Target, a transcriptional antiterminator from Brochothrix: MILPIDAQMIIDESEDRERTAEVVAHTLALMSVQAIVPTEIQVVVLTNHLNEMVKRARLSEKMMTIDPSMFSDVSSESLALATEVVQMIGNLPEDELYLLSIHFETAKYN

Starting design, a 73-residue minibinder: SEEAALEYIRSQGEALGLSEEEIEELQRRFSEALERHGGDAIKKIADLLEQIYGSDKFEEMLAIIVAAVKIVQ

Modelled complex:
Amino acid sequence: MILPIDAQMIIDESEDRERTAEVVAHTLALMSVQAIVPTEIQVVVLTNHLNEMVKRARLSEKMMTIDPSMFSDVSSESLALATEVVQMIGNLPEDELYLLSIHFETAKYN
Amino acid sequence: SEEAALEYIRSQGEALGLSEEEIEELQRRFSEALERHGGDAIKKIADLLEQIYGSDKFEEMLAIIVAAVKIVQ
Repeated sequence: MILPIDAQMIIDESEDRERTAEVVAHTLALMSVQAIVPTEIQVVVLTNHLNEMVKRARLSEKMMTIDPSMFSDVSSESLALATEVVQMIGNLPEDELYLLSIHFETAKYN
Repeated sequence: SEEAALEYIRSQGEALGLSEEEIEELQRRFSEALERHGGDAIKKIADLLEQIYGSDKFEEMLAIIVAAVKIVQ
């Protein structure tokens, strides 16, 4: 799988390099199954977010509070994709899925 | 209303530690996205998401954007 240079740089510089690479590859594969084709910039932004999630999981840190009602327009497919990725990473509050789902939802409109 | 959404961006940006310059830029880009995409909430978010790329407060800005788009609806 060929990543944009900036996405590969994020992975290469990660404190969690191997784990982040694994999560990014899996996430992109899930998107491909759903025929969601992100742009290069969208892959870079997604990779950065996934790297931060992996770091939070390792450090048992918490993200900001999320109001789920703000995500009512996000498709069930994007929410399900995000849920699967959050579960794959592990040791994260389920609320992490909401911001993550935005990456999948926006990429559907490419 | 757009006025309410812009006030939300300012108040939340201040609470989350965004600089005045960051807040004003986000407000400006938000207004441009509204004009460009009308009632299409997801396209507004997509447009704005790419514009906040590279910020060290990316997740905070994204949360603000999602909520602000909801307010306009």

The site was mostly helical, with a loop along one side. The target offered a largely hydrophobic surface made of Ile41, Val45, Leu99, Ile102, Thr106 and Tyr109, extended in the loop by Met64, Met70 and Phe71. Its polar groups included His49, Arg56, Ser72, Asp73 and His103. The starting binder met this site with its third helix (contacts from Ile42 to Tyr53) and its fourth (Phe58 to Lys70).

All structures and binding outcomes described here were computed, not measured. Each mutant was made from, and compared with, the best design up to that point, called the template.

## Mutant 1: A63L

A63L ranked about the same as the starting design, which remained the template. On the binder's fourth helix, Ala63 touched only target Leu99, whereas leucine also reached Met64, Ile66 and Phe71. Binder Glu59 gained a hydrogen bond to target His49 and no longer sat near the like charge of Glu96. The contacts did not explain why these apparent gains brought no advantage.

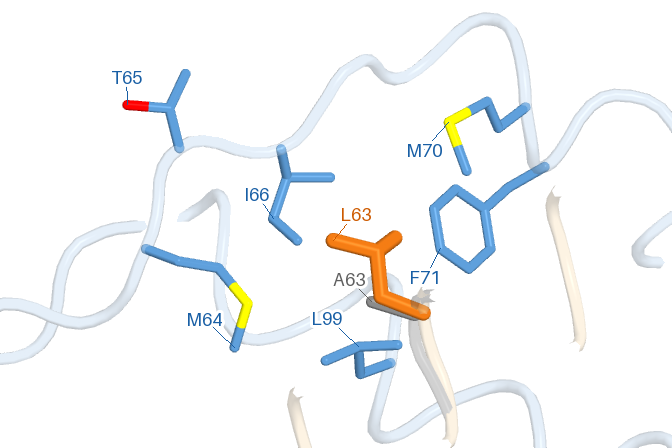
A63L among target Met64, Ile66, Phe71 and Leu99, with the old side chain in gray, the new one in orange and target residues in blue. Throughout, dashed lines are the polar contacts of just the one model drawn; the discussion ignores those that don't recur across predictions.

## Mutant 2: E60Q

E60Q was predicted to be harmless, but was not kept. Glutamate and glutamine at this fourth-helix position both lay against target Met64, a contact that apparently had no need of a negative charge.

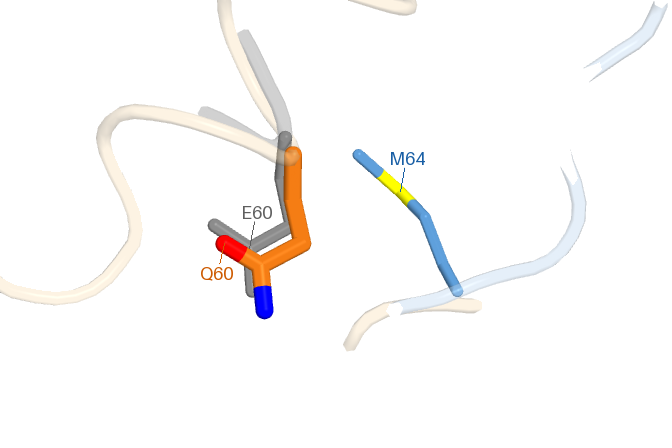
E60Q beside target Met64.

## Mutant 3: Y53G

Y53G ranked better and became the template. Tyr53, late in the binder's third helix, had rested on target Val44 and Val45, while glycine only grazed Val45 and Asn48. Giving up aromatic packing is usually costly, so the ring may have been crowding this part of the site, or glycine may have let the backbone settle more comfortably.

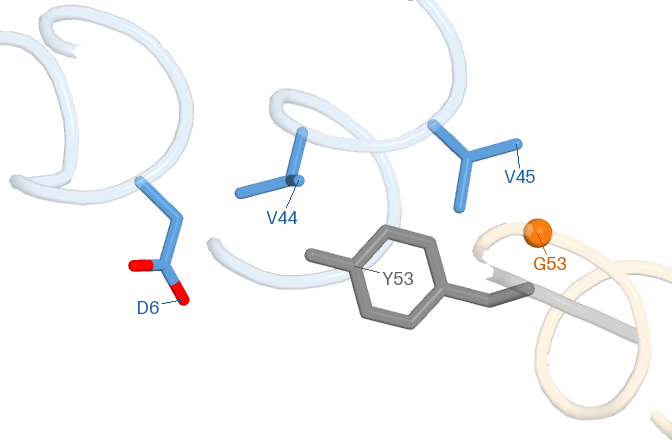
Y53G with target Asp6, Val44 and Val45.

## Mutant 4: A63L

Repeated on the Gly53 template, A63L ranked worse and was dropped. Leucine again extended the contact from target Leu99 to Met64, Ile66 and Phe71. This hydrophobic match gave no clue to the decline, and showed that touching more of the target need not improve a design.

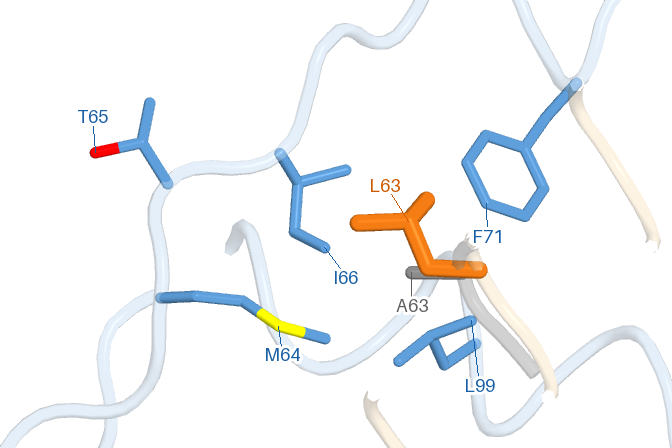
A63L with target Met64, Thr65, Ile66, Phe71 and Leu99.

## Mutant 5: E50D

E50D was predicted to be tolerated, and the template stayed as it was. Aspartate preserved both the charge of this third-helix residue and its contact with target Ile41, so the extra methylene of glutamate seemed dispensable.

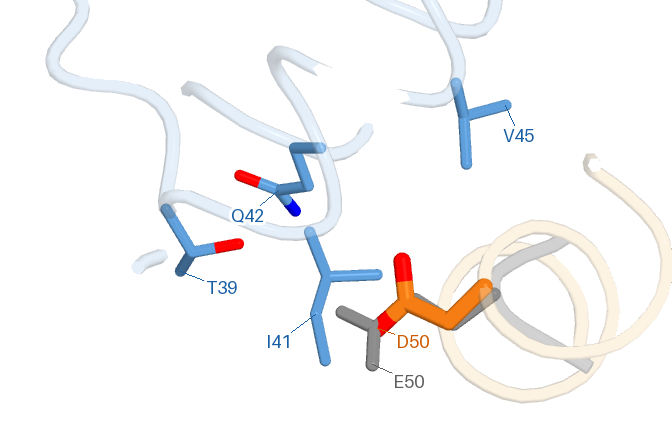
E50D near target Thr39, Ile41, Gln42 and Val45.

## Mutant 6: I45V

I45V left the ranking essentially unchanged and was not carried forward. In the template, Ile45 of the binder's third helix only brushed target Ile102 and Thr106, and valine settled against Thr106. Both side chains are branched and hydrophobic, which probably made them interchangeable here.

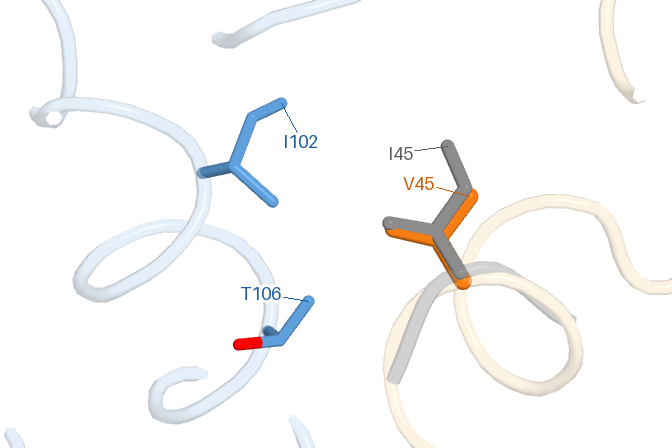
I45V facing target Ile102 and Thr106.

## Mutant 7: E59S

E59S ranked level with the template and was not adopted. Glu59, on the binder's fourth helix, had touched target His49 and formed a salt bridge with Arg56, though close to the like charge of Glu96. Serine instead hydrogen-bonded to target His49, Glu52 and Arg56 and touched Met63. Backbone hydrogen bonds also linked binder Gly53 and Ser55 to target Asn48, and binder Phe58 and Ser59 to target Glu52. This network may have made up for the lost salt bridge.

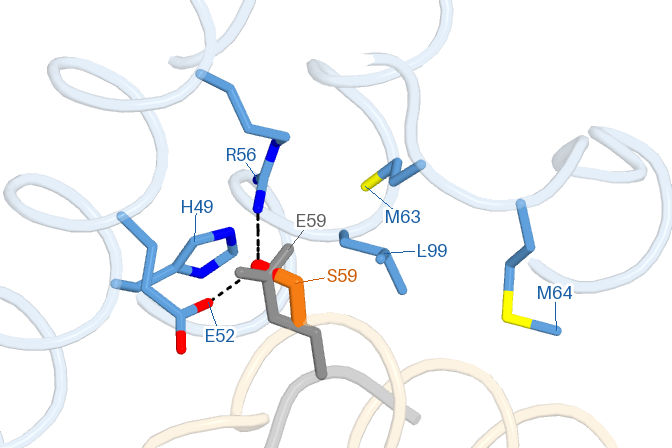
E59S with target His49, Glu52, Arg56 and Met63.

## Mutant 8: E60I

E60I was predicted to be neutral and was set aside. Isoleucine leaned on target Met64 as glutamate had, while binder Val66 lost touch with target Met70. Together with E60Q, this suggested that binder position 60 was fairly indifferent to side-chain chemistry.

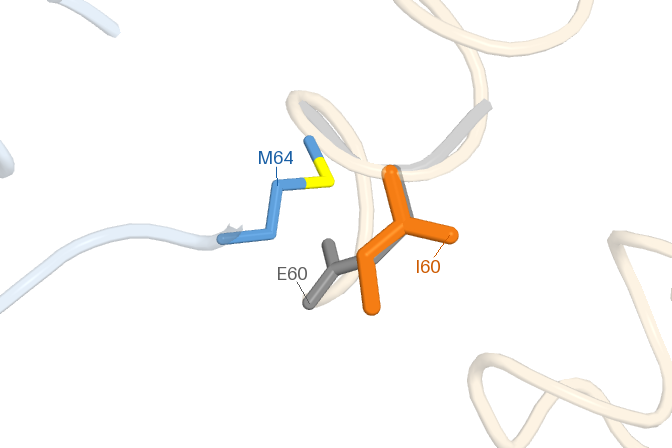
E60I next to target Met64.

## Mutant 9: V66I

The V66I mutant was expected to be a weaker binder. Val66, on the binder's fourth helix, had nestled among target Met70, Phe71 and Ile102, and isoleucine lost the Met70 contact. Binder Ala63 also parted from target Leu99, and binder Lys70 lost its hydrogen bond to target Ser72, although binder Gly53 gained a backbone hydrogen bond to target Asn48. The added methyl group may have nudged the helix out of a snug fit.

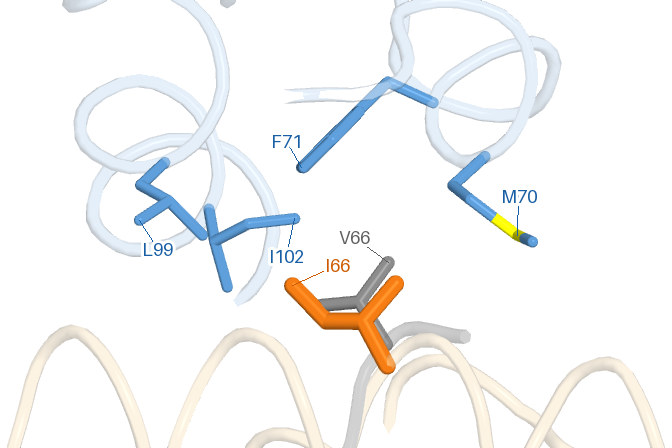
V66I among target Met70, Phe71, Leu99 and Ile102.

## Mutant 10: E59M

E59M was predicted to be severely damaging. Methionine lay against target Glu52 and Arg56 but could not form glutamate's salt bridge. Binder Ile42, Phe58 and Glu60 lost their respective contacts with target Tyr109, His103 and Met64, while binder Ile45 and Leu49 picked up target Ile102 and the Gly53 backbone bonded to target Asn48. Since serine had been tolerated, the likely problem was a hydrophobic side chain placed among charged groups.

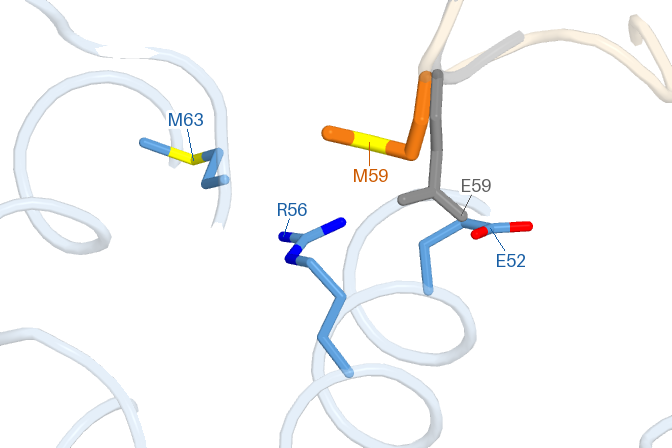
E59M with target Glu52, Arg56 and Met63, the old binder laid onto the new pose.

## Mutant 11: A46V/E59R

A46V/E59R ranked far worse, and the binder could not be placed reliably on the target. In the template, binder Ala46 sat against target Thr106 and binder Glu59 paired with target Arg56. Arginine could have turned that attraction into repulsion, and valine could have crowded Thr106, but neither change was tested alone.

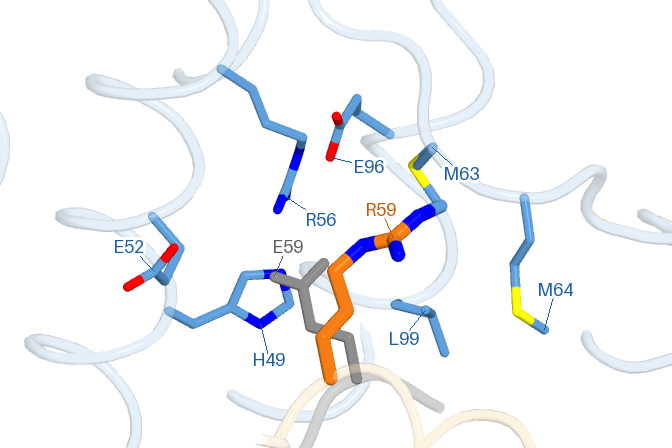
E59R with target His49, Glu52, Arg56 and Glu96.

## Mutant 12: A67I

A67I was predicted to be harmful. Both alanine and isoleucine at this fourth-helix position touched target Met70, so the contacts left the result unexplained. The larger side chain found no new partner and may have been an awkward fit beside the loop.

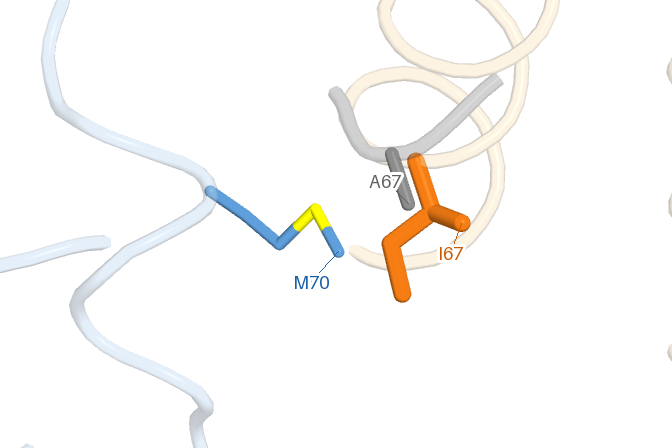
A67I against target Met70.

## Mutant 13: I42T/V66D

I42T/V66D was expected to be a much weaker binder, and its modelled position on the target was uncertain. Binder Ile42 had contacted target Thr106 and Tyr109, and binder Val66 had contacted target Met70, Phe71 and Ile102. Burying aspartate's charge in that hydrophobic cluster was a plausible cause, though this mutant could not separate the two changes.

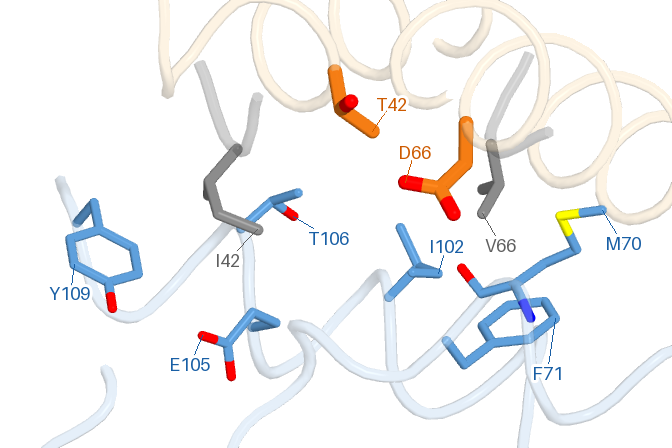
V66D and I42T with target Met70, Phe71, Ile102, Thr106 and Tyr109, the mutant laid onto the earlier design's pose.

## Mutant 14: G53K/K70R

G53K/K70R ranked far below the template. Binder Lys53 pressed on target Val45, which glycine had only skimmed. On the binder's fourth helix, Arg70 reproduced lysine's contact with target Met70, hydrogen bond to Ser72 and salt bridge with Asp73. Binder Leu62, however, lost target Ile102. Renewed bulk at position 53 would fit the earlier result with tyrosine, but a cost from arginine could not be excluded.

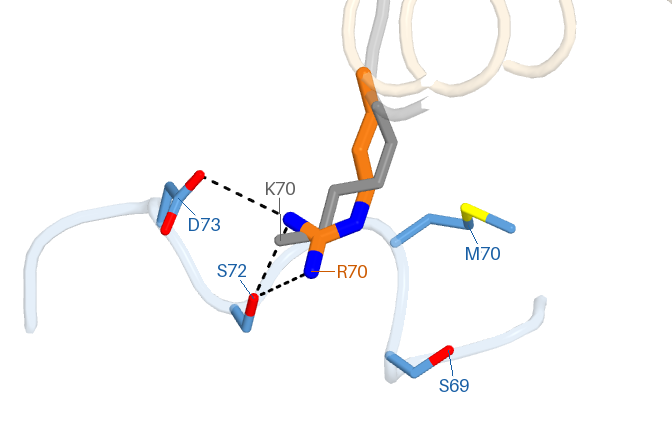
K70R beside target Ser69, Met70, Ser72 and Asp73.

## Mutant 15: E50H

E50H was predicted to be damaging. Histidine touched target Ile41 just as glutamate and aspartate had, so no lost contact accounted for the drop. Its rigid ring may have suited this spot less well than an open-chain polar residue.

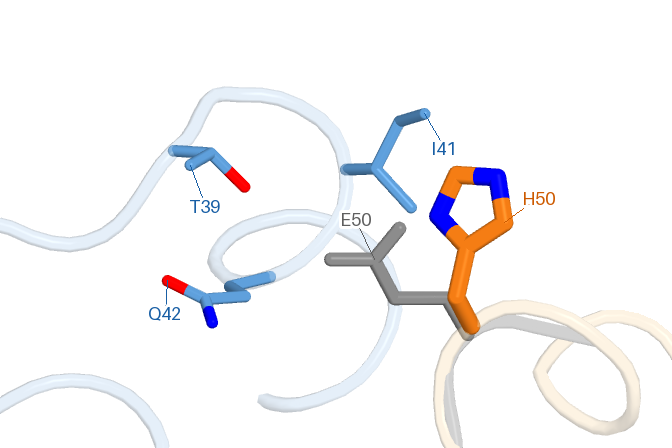
E50H near target Thr39, Ile41 and Gln42.

## Mutant 16: K44L/A63L

K44L/A63L was predicted to be advantageous, and both changes joined Gly53 in the template. Binder Leu63 again reached beyond target Leu99 to Met64, Ile66 and Phe71, and binder Gly53 gained a backbone hydrogen bond to target Asn48. Binder Glu59 shifted from target His49 and the like-charged Glu96 toward Met64 and Leu99, while binder Glu60 left target Met64.

Position 44, on the binder's third helix, made no steady target contact as either lysine or leucine. Yet A63L alone had ranked worse on the same template, so K44L mattered, whether by itself or in concert with Leu63. It may have acted indirectly, by steadying the binder's own helices.

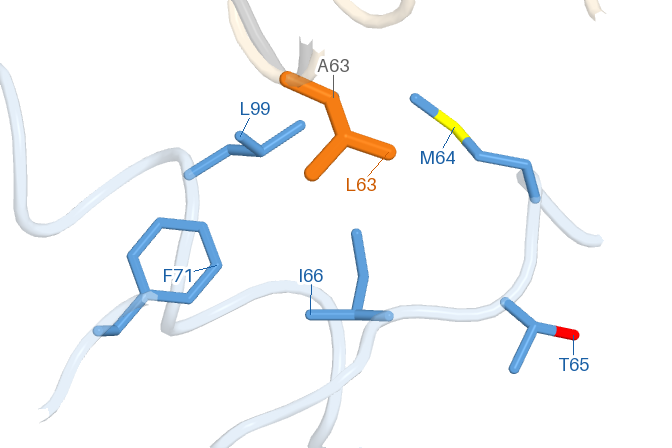
A63L surrounded by target Met64, Thr65, Ile66, Phe71 and Leu99.

## Mutant 17: E50S/L62M

E50S/L62M ranked worse than the new template. Binder Ser50 made only glancing contact with target Ile41 and Val45, where glutamate had rested on Ile41. On the binder's fourth helix, Met62 kept leucine's contacts with target Leu99 and Ile102 and added His103. Binder Glu59 traded target Met64 for His49, and binder Glu60 regained Met64, but binder Leu49 lost target Val45 and His103. Looser packing of the third helix may have been the cost, and either change could have caused it.

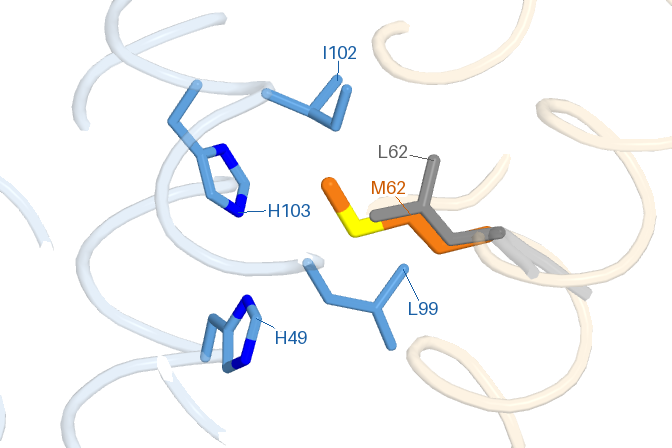
L62M with target His49, Leu99, Ile102 and His103.

## Mutant 18: E50Q/E59N

E50Q/E59N was predicted to be tolerated, but was not retained. Binder Gln50 stayed on target Ile41. Binder Asn59 still touched target Met64 and Leu99 but lacked the salt bridge to Arg56, and binder Leu63 lost target Leu99. Neither negative charge seemed essential when polar amides stood in.

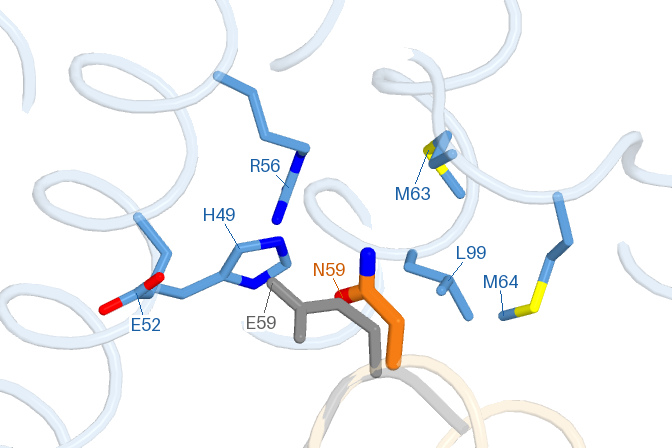
E59N with target His49, Arg56, Met64 and Leu99.

## Mutant 19: Q12K/I42T

Q12K/I42T made no appreciable difference to the ranking, and the template stood. Position 12, on the binder's first helix, had no lasting target contact before or after, and binder Thr42 met target Tyr109 as isoleucine had. This tolerance pointed to V66D as the likelier culprit in I42T/V66D, although the templates differed.

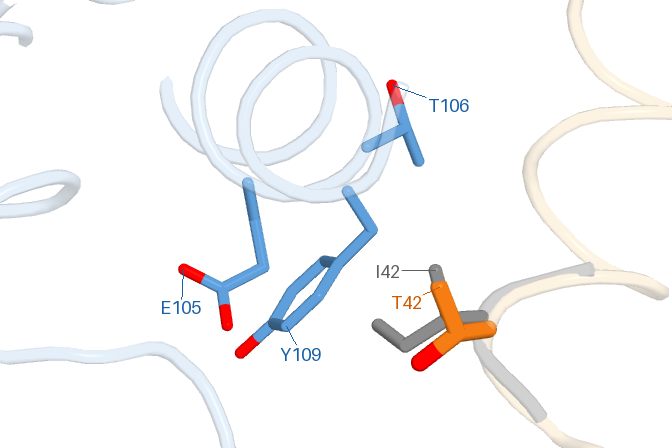
I42T beside target Glu105, Thr106 and Tyr109.

## The best design and what the predictions favored

The best design was mutant 16, which carried K44L/Y53G/A63L and ranked far better than the start.

Its sequence: SEEAALEYIRSQGEALGLSEEEIEELQRRFSEALERHGGDAIKLIADLLEQIGGSDKFEEMLLIIVAAVKIVQ

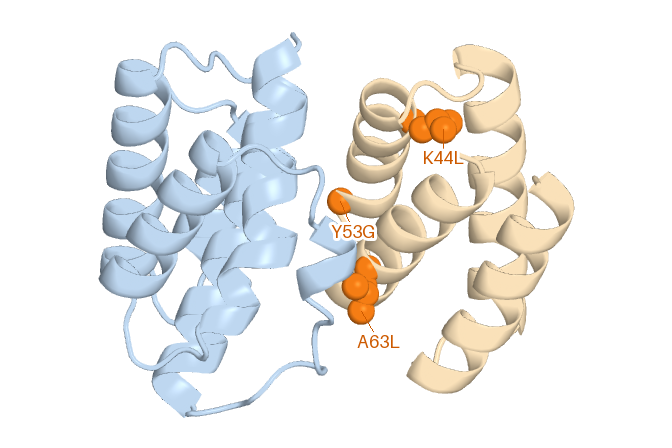
The whole final complex, with the target in pale blue, the binder in pale orange and the side chains that differ from the start as orange spheres.

The predictions favored a closely fitted hydrophobic face across two binder helices. On the third, Ile42, Ile45, Ala46 and Leu49 covered target Tyr109, Thr106, Val45 and His103. On the fourth, Phe58 met target Val45 and His49, while binder Leu62, Leu63 and Val66 covered the patch around target Phe71, Leu99 and Ile102. Binder Glu59 and Lys70 added salt bridges to target Arg56 and Asp73.

Within the binder, the preferred residues were glycine at 53, valine at 66 and alanine at 67, with leucine at 63 favored only alongside leucine at 44. Position 59 suited an acidic or neutral polar side chain, and position 50 accepted glutamate, aspartate or glutamine. Positions 42, 45 and 60 tolerated modest variation. The predictions argued against extra bulk at 53, 66 and 67, methionine at 59 and histidine at 50, and, on the evidence of paired changes only, against aspartate at 66 and arginine at 59.